# A nanobody at the surface of antitoxin HicB

The starting design is a nanobody that rests all three CDR loops against the bacterial antitoxin HicB.

Target sequence: MKELKYKNYRGSIEYSEEDKCLFGEVQDVPALILYEGQTLEELEADFRDAIDDYLELCAEKHYTPERPEAVVA

Starting design: QVQLQESGGGLVQAGGSLRLSCAASGTISRLNIMGWYRQAPGKERELVAGIKGRRLTNYADSVKGRFTISRDNAKNTVYLQMNSLKPEDTAVYYCAVIGPFRSPDYEDDDYWGQGTQVTVSS

A model of the two together, with the target as the first chain:
Amino acid sequence: MKELKYKNYRGSIEYSEEDKCLFGEVQDVPALILYEGQTLEELEADFRDAIDDYLELCAEKHYTPERPEAVVA
Amino acid sequence: QVQLQESGGGLVQAGGSLRLSCAASGTISRLNIMGWYRQAPGKERELVAGIKGRRLTNYADSVKGRFTISRDNAKNTVYLQMNSLKPEDTAVYYCAVIGPFRSPDYEDDDYWGQGTQVTVSS
């Protein structure tokens, strides 16, 4: 099954009939991290941006982000 | 450090329309969910509509088809268009910015406005 991967995070690929767009959610983190796009290319870019923003927010709040494997920031 | 200011409430006859606005100041992460909640007298505050990211929306069943949430990123503002208003929509409406963390250890990520009164007369 196809999924998105970036910095050892995984994300789903789904379609919203109500909003008529692709979207997804980052897996295995204690946060709701959504991303969206009208094309797969847009979706992949937004997924990467969402993860980078999550890491930045965690740093800002002094939270240790959940990671599937150890990743040096 | 987000401050929220609601506007657009008021008195309207049943069947009428109102548009609520919520202007946000300060930094809002793309990870935050923006939304509208309402609280009627003697009832608990309930979700009315939310917008996640740029376009993913959700609505309470009681308002689906009548209310539309939208977002203007250039103005850092979220809107609630309320059509076909009913007396049971009478409530104080609150704008909220909800944090992304879903852990019991992260309780202080939510921001709320002061509320705007919406009164729908028959």

Every gain, loss and structure described here is a computed estimate, not a measurement. Numbering is sequential along each chain, without an antibody scheme.

In CDR1, R30 and L31 lie against a target helix. CDR2 meets the strand bearing target L34 and E36, while CDR3 hydrogen-bonds to the backbone of target P30 and L32 and sets F101 among target L57, C58, K61 and Y63. Each mutant is compared with the reference, the best design so far, and all edited positions are the binder's.

## The target's strands and their flanks

What happens with I to L at position 33 and D to P at position 109?

Prediction: The mutant is expected to be a weaker binder. In the reference, I33 grazes target L32 and D109 forms a salt bridge with target K61. Proline cannot supply that charge, but the mutant has no reliable placement, so the cause is uncertain.

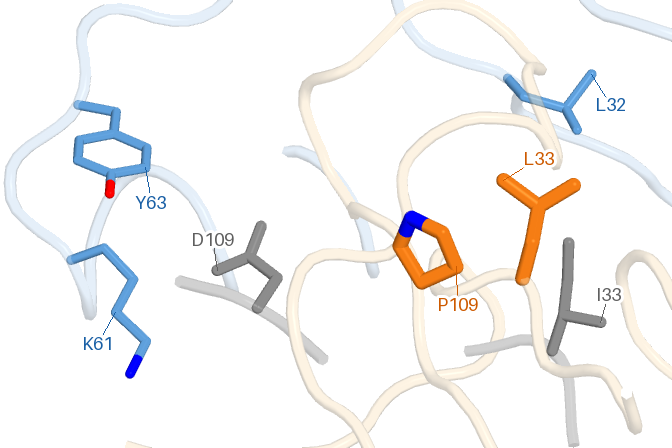
I to L at position 33 and D to P at position 109, with old side chains gray, new ones orange and target L32, K61 and Y63 blue. Here and below, any dashes link polar atoms that lie close in one sampled model; a bond that most other predictions lack is treated as absent in the text.

What about R to E at position 30 with L to R at position 56?

Prediction: It is predicted to bind far more weakly. R30 pairs with target D46, and L56 rests against target F23, L34 and E36. No trustworthy complex emerges; an acid facing the acidic helix and a charge on a largely nonpolar patch could both be responsible.

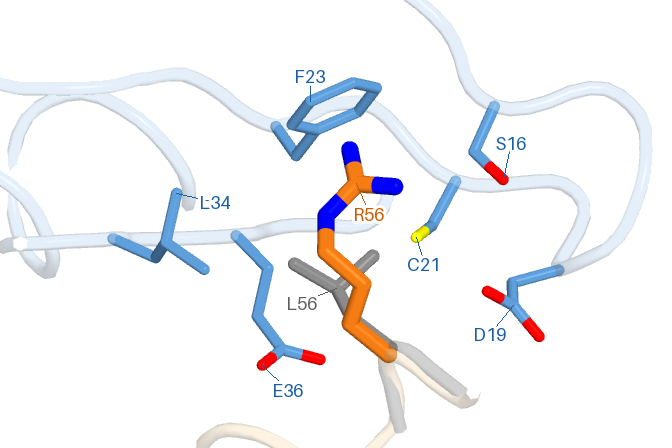
L to R at position 56, overlaid on the earlier design's pose, near target F23, L34 and E36.

How does CDR2 take G to S at position 53 and L to H at position 56?

Prediction: The mutant underperforms in silico. G53 only brushes target E36, so the more polar histidine may matter more, by disturbing leucine's packing. The uncertain pose leaves this untested.

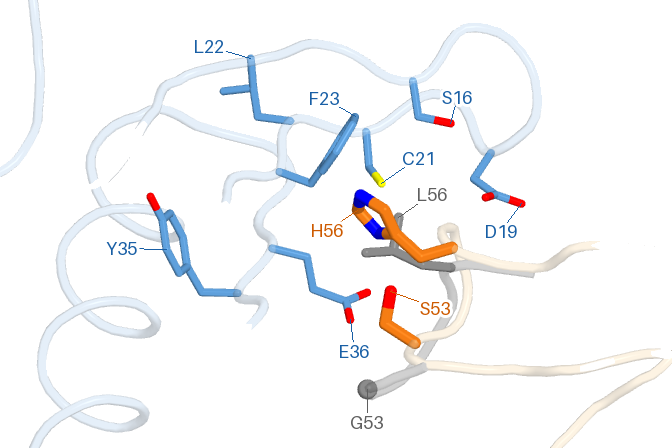
G to S at position 53 and L to H at position 56, overlaid on the earlier design's pose, near target F23 and E36.

What follows from T to K at position 57 and D to P at position 108?

Prediction: This mutant is predicted to bind more tightly, and both edits enter the reference. K57 keeps threonine's backbone hydrogen bond to target D19 and trades the other hydrogen bond for a salt bridge, although binder L56 leaves target L34. Position 108 makes no lasting contact before or after. Charge pairing is a plausible cause, but proline could also stiffen CDR3.

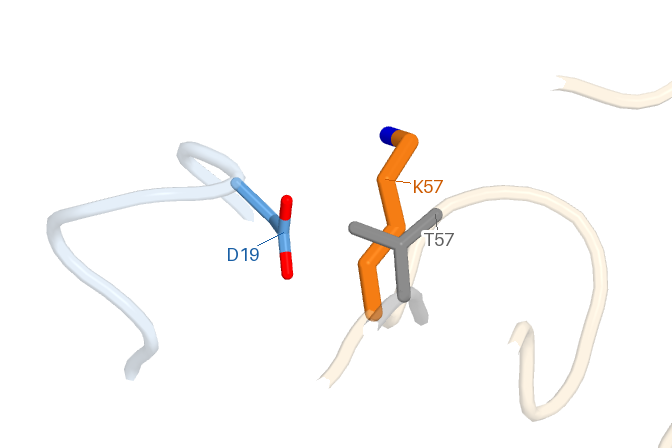
T to K at position 57 beside target D19.

## CDR3 and its neighbouring loops

What do I to Q at position 33 and F to L at position 101 do?

Prediction: The result is inferior by the score. Q33 settles against target L34, while L101 keeps target L57 and Y63 but exchanges C58 for K61. Leucine may fill this hollow less well than an aromatic ring.

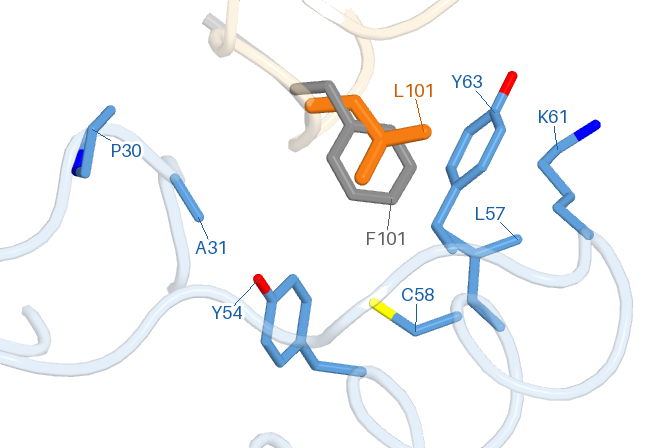
F to L at position 101 among target L57, C58, K61 and Y63.

How do L to D at position 56 and R to M at position 102 fare?

Prediction: A much weaker binder is expected. L56 now touches target C21 and F23, and R102 lies along target A31 and L32. The mutant cannot be placed with confidence, but aspartate seems ill suited to a nonpolar patch bordered by acids.

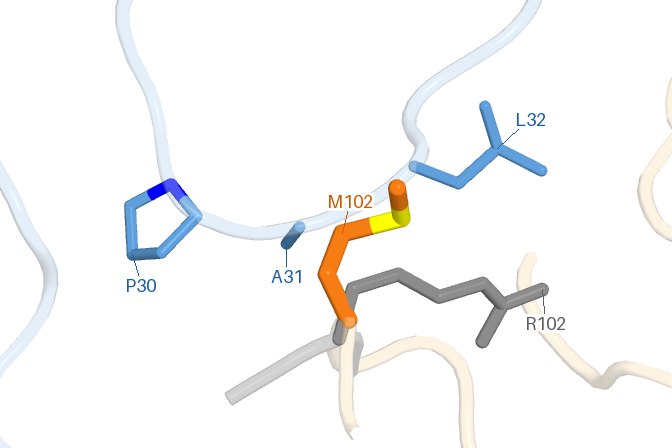
R to M at position 102 near target P30, A31 and L32.

And F to I at position 101 with E to F at position 107?

Prediction: The pair underperforms in silico. I101 retains target Y63 but loses L57 and C58, and F107 gives up E107's backbone hydrogen bond to target Y63. Either loss could loosen CDR3.

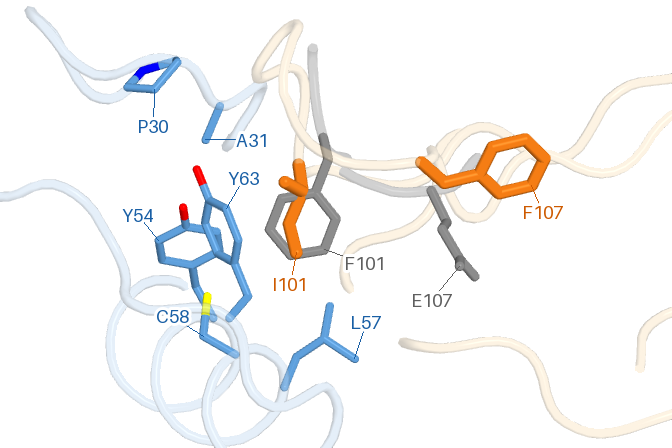
F to I at position 101 and E to F at position 107 near target L57, C58 and Y63.

What comes of K to T at position 57 and R to I at position 102?

Prediction: The mutant is predicted to bind more weakly. The salt bridge to target D19 reverts to a hydrogen bond. I102 keeps the backbone bond to target P30, but its packing shifts from target A31 and L32 to P30 and A31. Both changes may contribute.

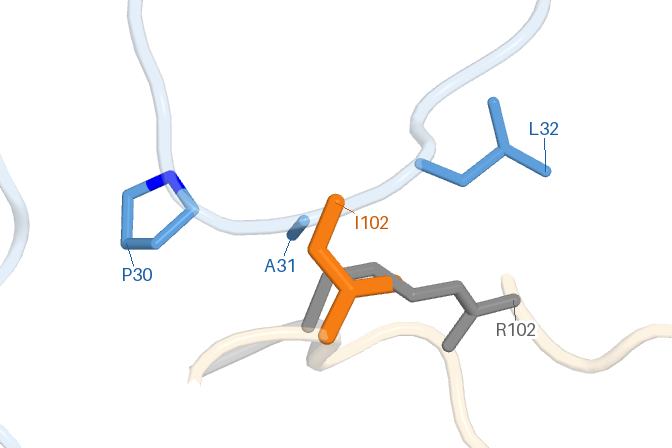
R to I at position 102 near target P30, A31 and L32.

## The target helix and adjoining loops

What is the effect of L to F at position 31 and Y to G at position 106?

Prediction: The mutant is far inferior by the score. L31 sits against target D53, Y54 and L57, and Y106 covers target P30 and Y63. No dependable pose is found, though glycine removes a ring and may make CDR3 floppier.

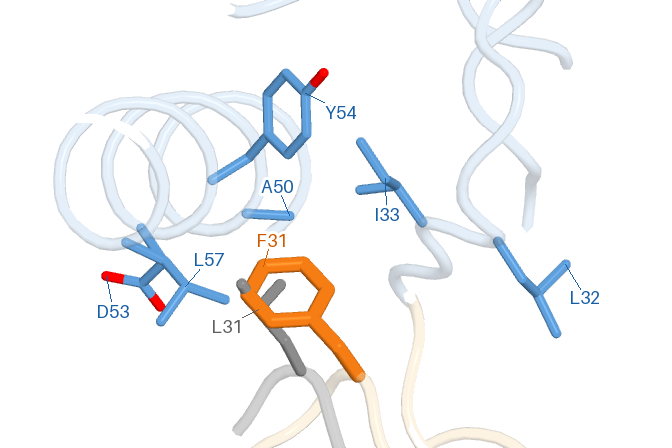
L to F at position 31 near target D53, Y54 and L57.

What if L to F at position 31 comes with S to A at position 103?

Prediction: It is expected to be a weaker binder. F31 additionally reaches target I33 and A50, and A103 leans on target P30, but binder P100 loses target L57. The larger ring may crowd its neighbours even as it adds contacts.

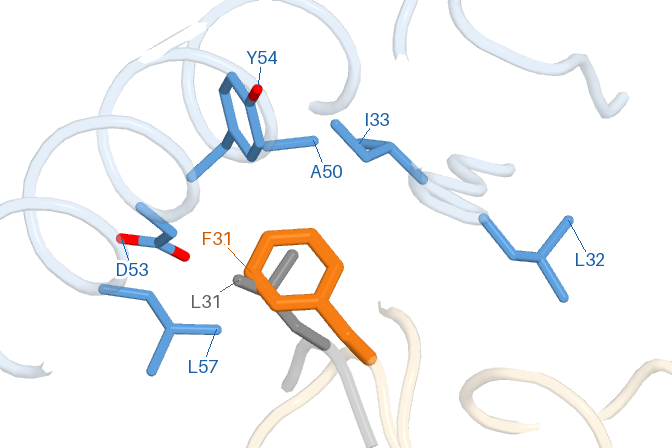
L to F at position 31 among target I33, A50, D53, Y54 and L57.

How does the design respond to R to K at position 30 and F to K at position 101?

Prediction: It underperforms heavily in silico. R30 engages both target D46 and the backbone of target L34, a double role that lysine may struggle to fill. K101 brings a charge to the ring's largely nonpolar site. Without a credible pose, both explanations are inferences.

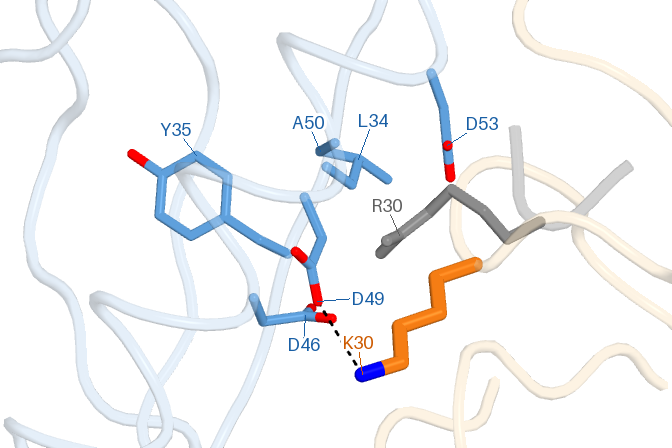
R to K at position 30 near target L34, D46 and D53.

What about P to Y at position 100 and D to E at position 109?

Prediction: This mutant is predicted to bind much more weakly. P100 makes a backbone hydrogen bond with target L32 and touches target L57, while D109 pairs with target K61. The new arrangement is unresolved. Since glutamate preserves the charge, losing compact, rigid proline is the likelier problem.

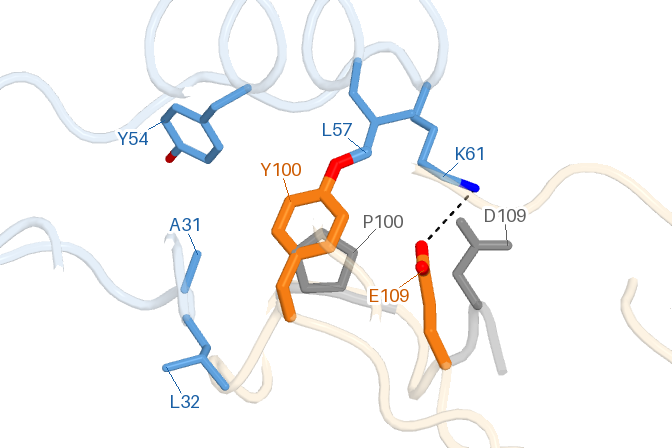
P to Y at position 100 and D to E at position 109 near target L32, L57 and K61.

Where do R to T at position 54 and P to L at position 100 lead?

Prediction: They are expected to give a far weaker binder. T54 loses the backbone hydrogen bond to target E36. L100 still bonds to target L32, but both it and binder L31 part from target L57, suggesting a disturbance across several loops.

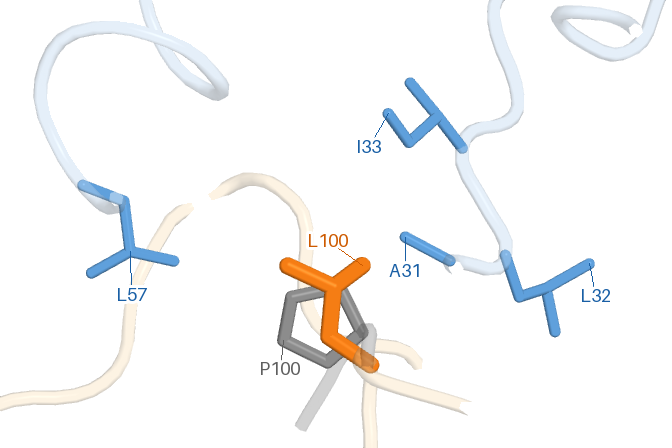
P to L at position 100 near target L32 and L57.

## The strand face and the helix beside it

What happens with R to H at position 55 and R to W at position 102?

Prediction: By the score, the mutant is greatly inferior. R55 forms a salt bridge with target E36 and touches target C21 and Q38; R102 lines target A31 and L32. Shorter, mostly neutral histidine and bulky tryptophan may replace them poorly, but no firm pose shows how.

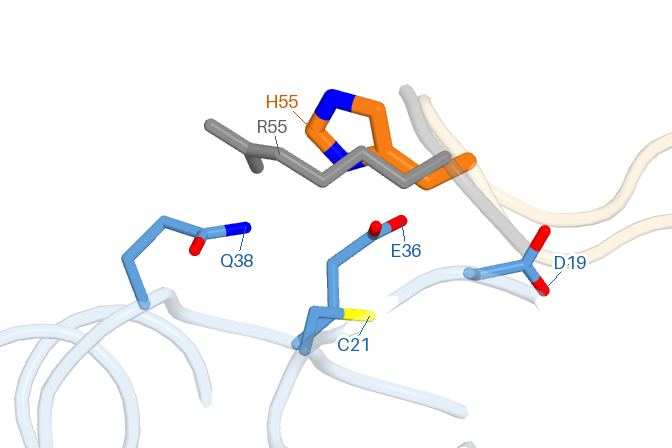
R to H at position 55 near target C21, E36 and Q38.

How do S to T at position 29 and K to L at position 52 fare?

Prediction: The mutant outperforms in silico and becomes the reference. Position 29 stays without a stable contact. L52 meets target L34 as lysine does, plausibly making a better nonpolar match, though neither edit is tested alone. Binder R55 trades its salt bridge with target E36 for a hydrogen bond to target Q38, and binder L56 gains a backbone hydrogen bond to target E36.

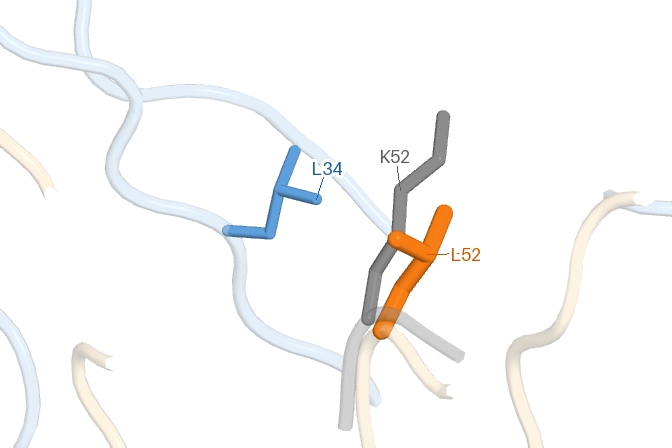
K to L at position 52 beside target L34.

What follows from G to K at position 53 and F to Y at position 101?

Prediction: The mutant is predicted to bind far more weakly. K53 gains a salt bridge with target D46 and a hydrogen bond to the backbone of target L34, while binder R30 loses its own bond to that backbone. Y101 keeps phenylalanine's contacts except target K61. K53 may compete with R30, but the contacts do not explain so large a drop.

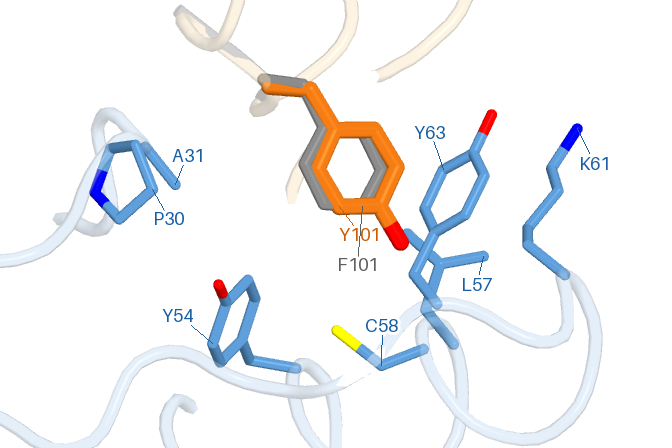
F to Y at position 101 among target Y54, L57, C58, K61 and Y63.

What do L to F at position 31 and Y to G at position 106 do in this reference?

Prediction: Again, a much weaker binder is expected. F31 adds target I33 and Y54, but G106 loses target P30 and Y63, and binder P100 and R102 shed their packing. The milder decline when F31 accompanies A103 hints that Y106 matters.

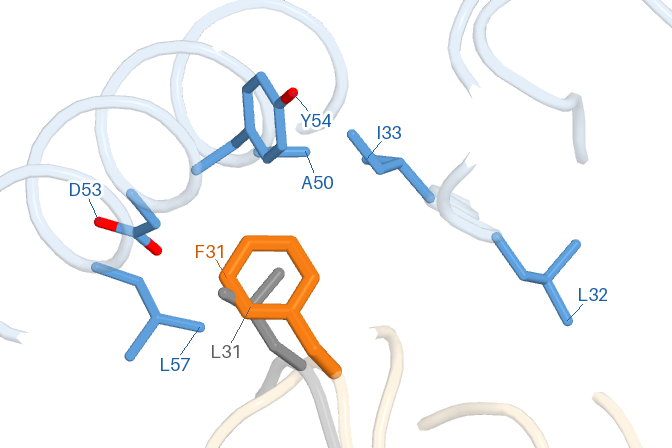
L to F at position 31 near target I33, D53, Y54 and L57.

## The whole interface

The best design is far superior to the start by the score. It carries S to T at position 29, K to L at position 52, T to K at position 57 and D to P at position 108, and its interface is modelled with confidence.

Final design: QVQLQESGGGLVQAGGSLRLSCAASGTITRLNIMGWYRQAPGKERELVAGILGRRLKNYADSVKGRFTISRDNAKNTVYLQMNSLKPEDTAVYYCAVIGPFRSPDYEPDDYWGQGTQVTVSS

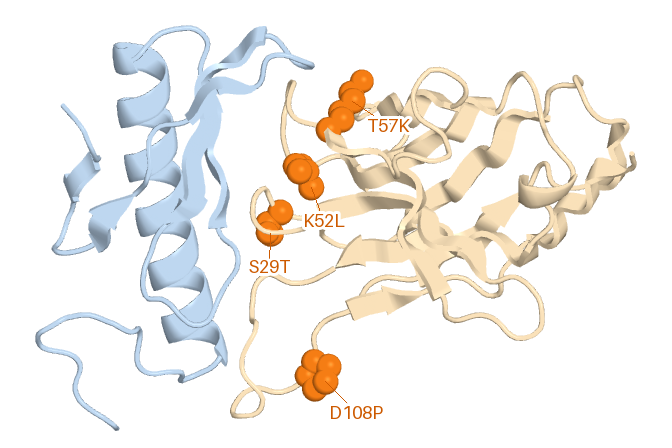
The final complex, with the target pale blue, the binder pale orange and side chains that differ from the start as orange spheres.

What does this target want from a binder? Because the edits come in pairs, individual preferences are inferred. Against the helix, the predictions favor arginine at binder position 30, pairing with target D46, and leucine at 31. In CDR2 they favor leucines at 52 and 56 for target L34 and F23, flanked by R54, R55 and K57 near target E36 and D19. In CDR3 they favor P100 and R102 along the target backbone, aromatic F101 and Y106 around target Y63, and the acids E107 and D109, the latter facing target K61.

The predictions disfavor mutants with polar or charged residues at 56, a ring at 31, serine or lysine at 53, glycine at 106, or any tested replacement of R30, P100, F101 or R102. Added contacts do not by themselves improve predicted binding, especially when existing ones are displaced.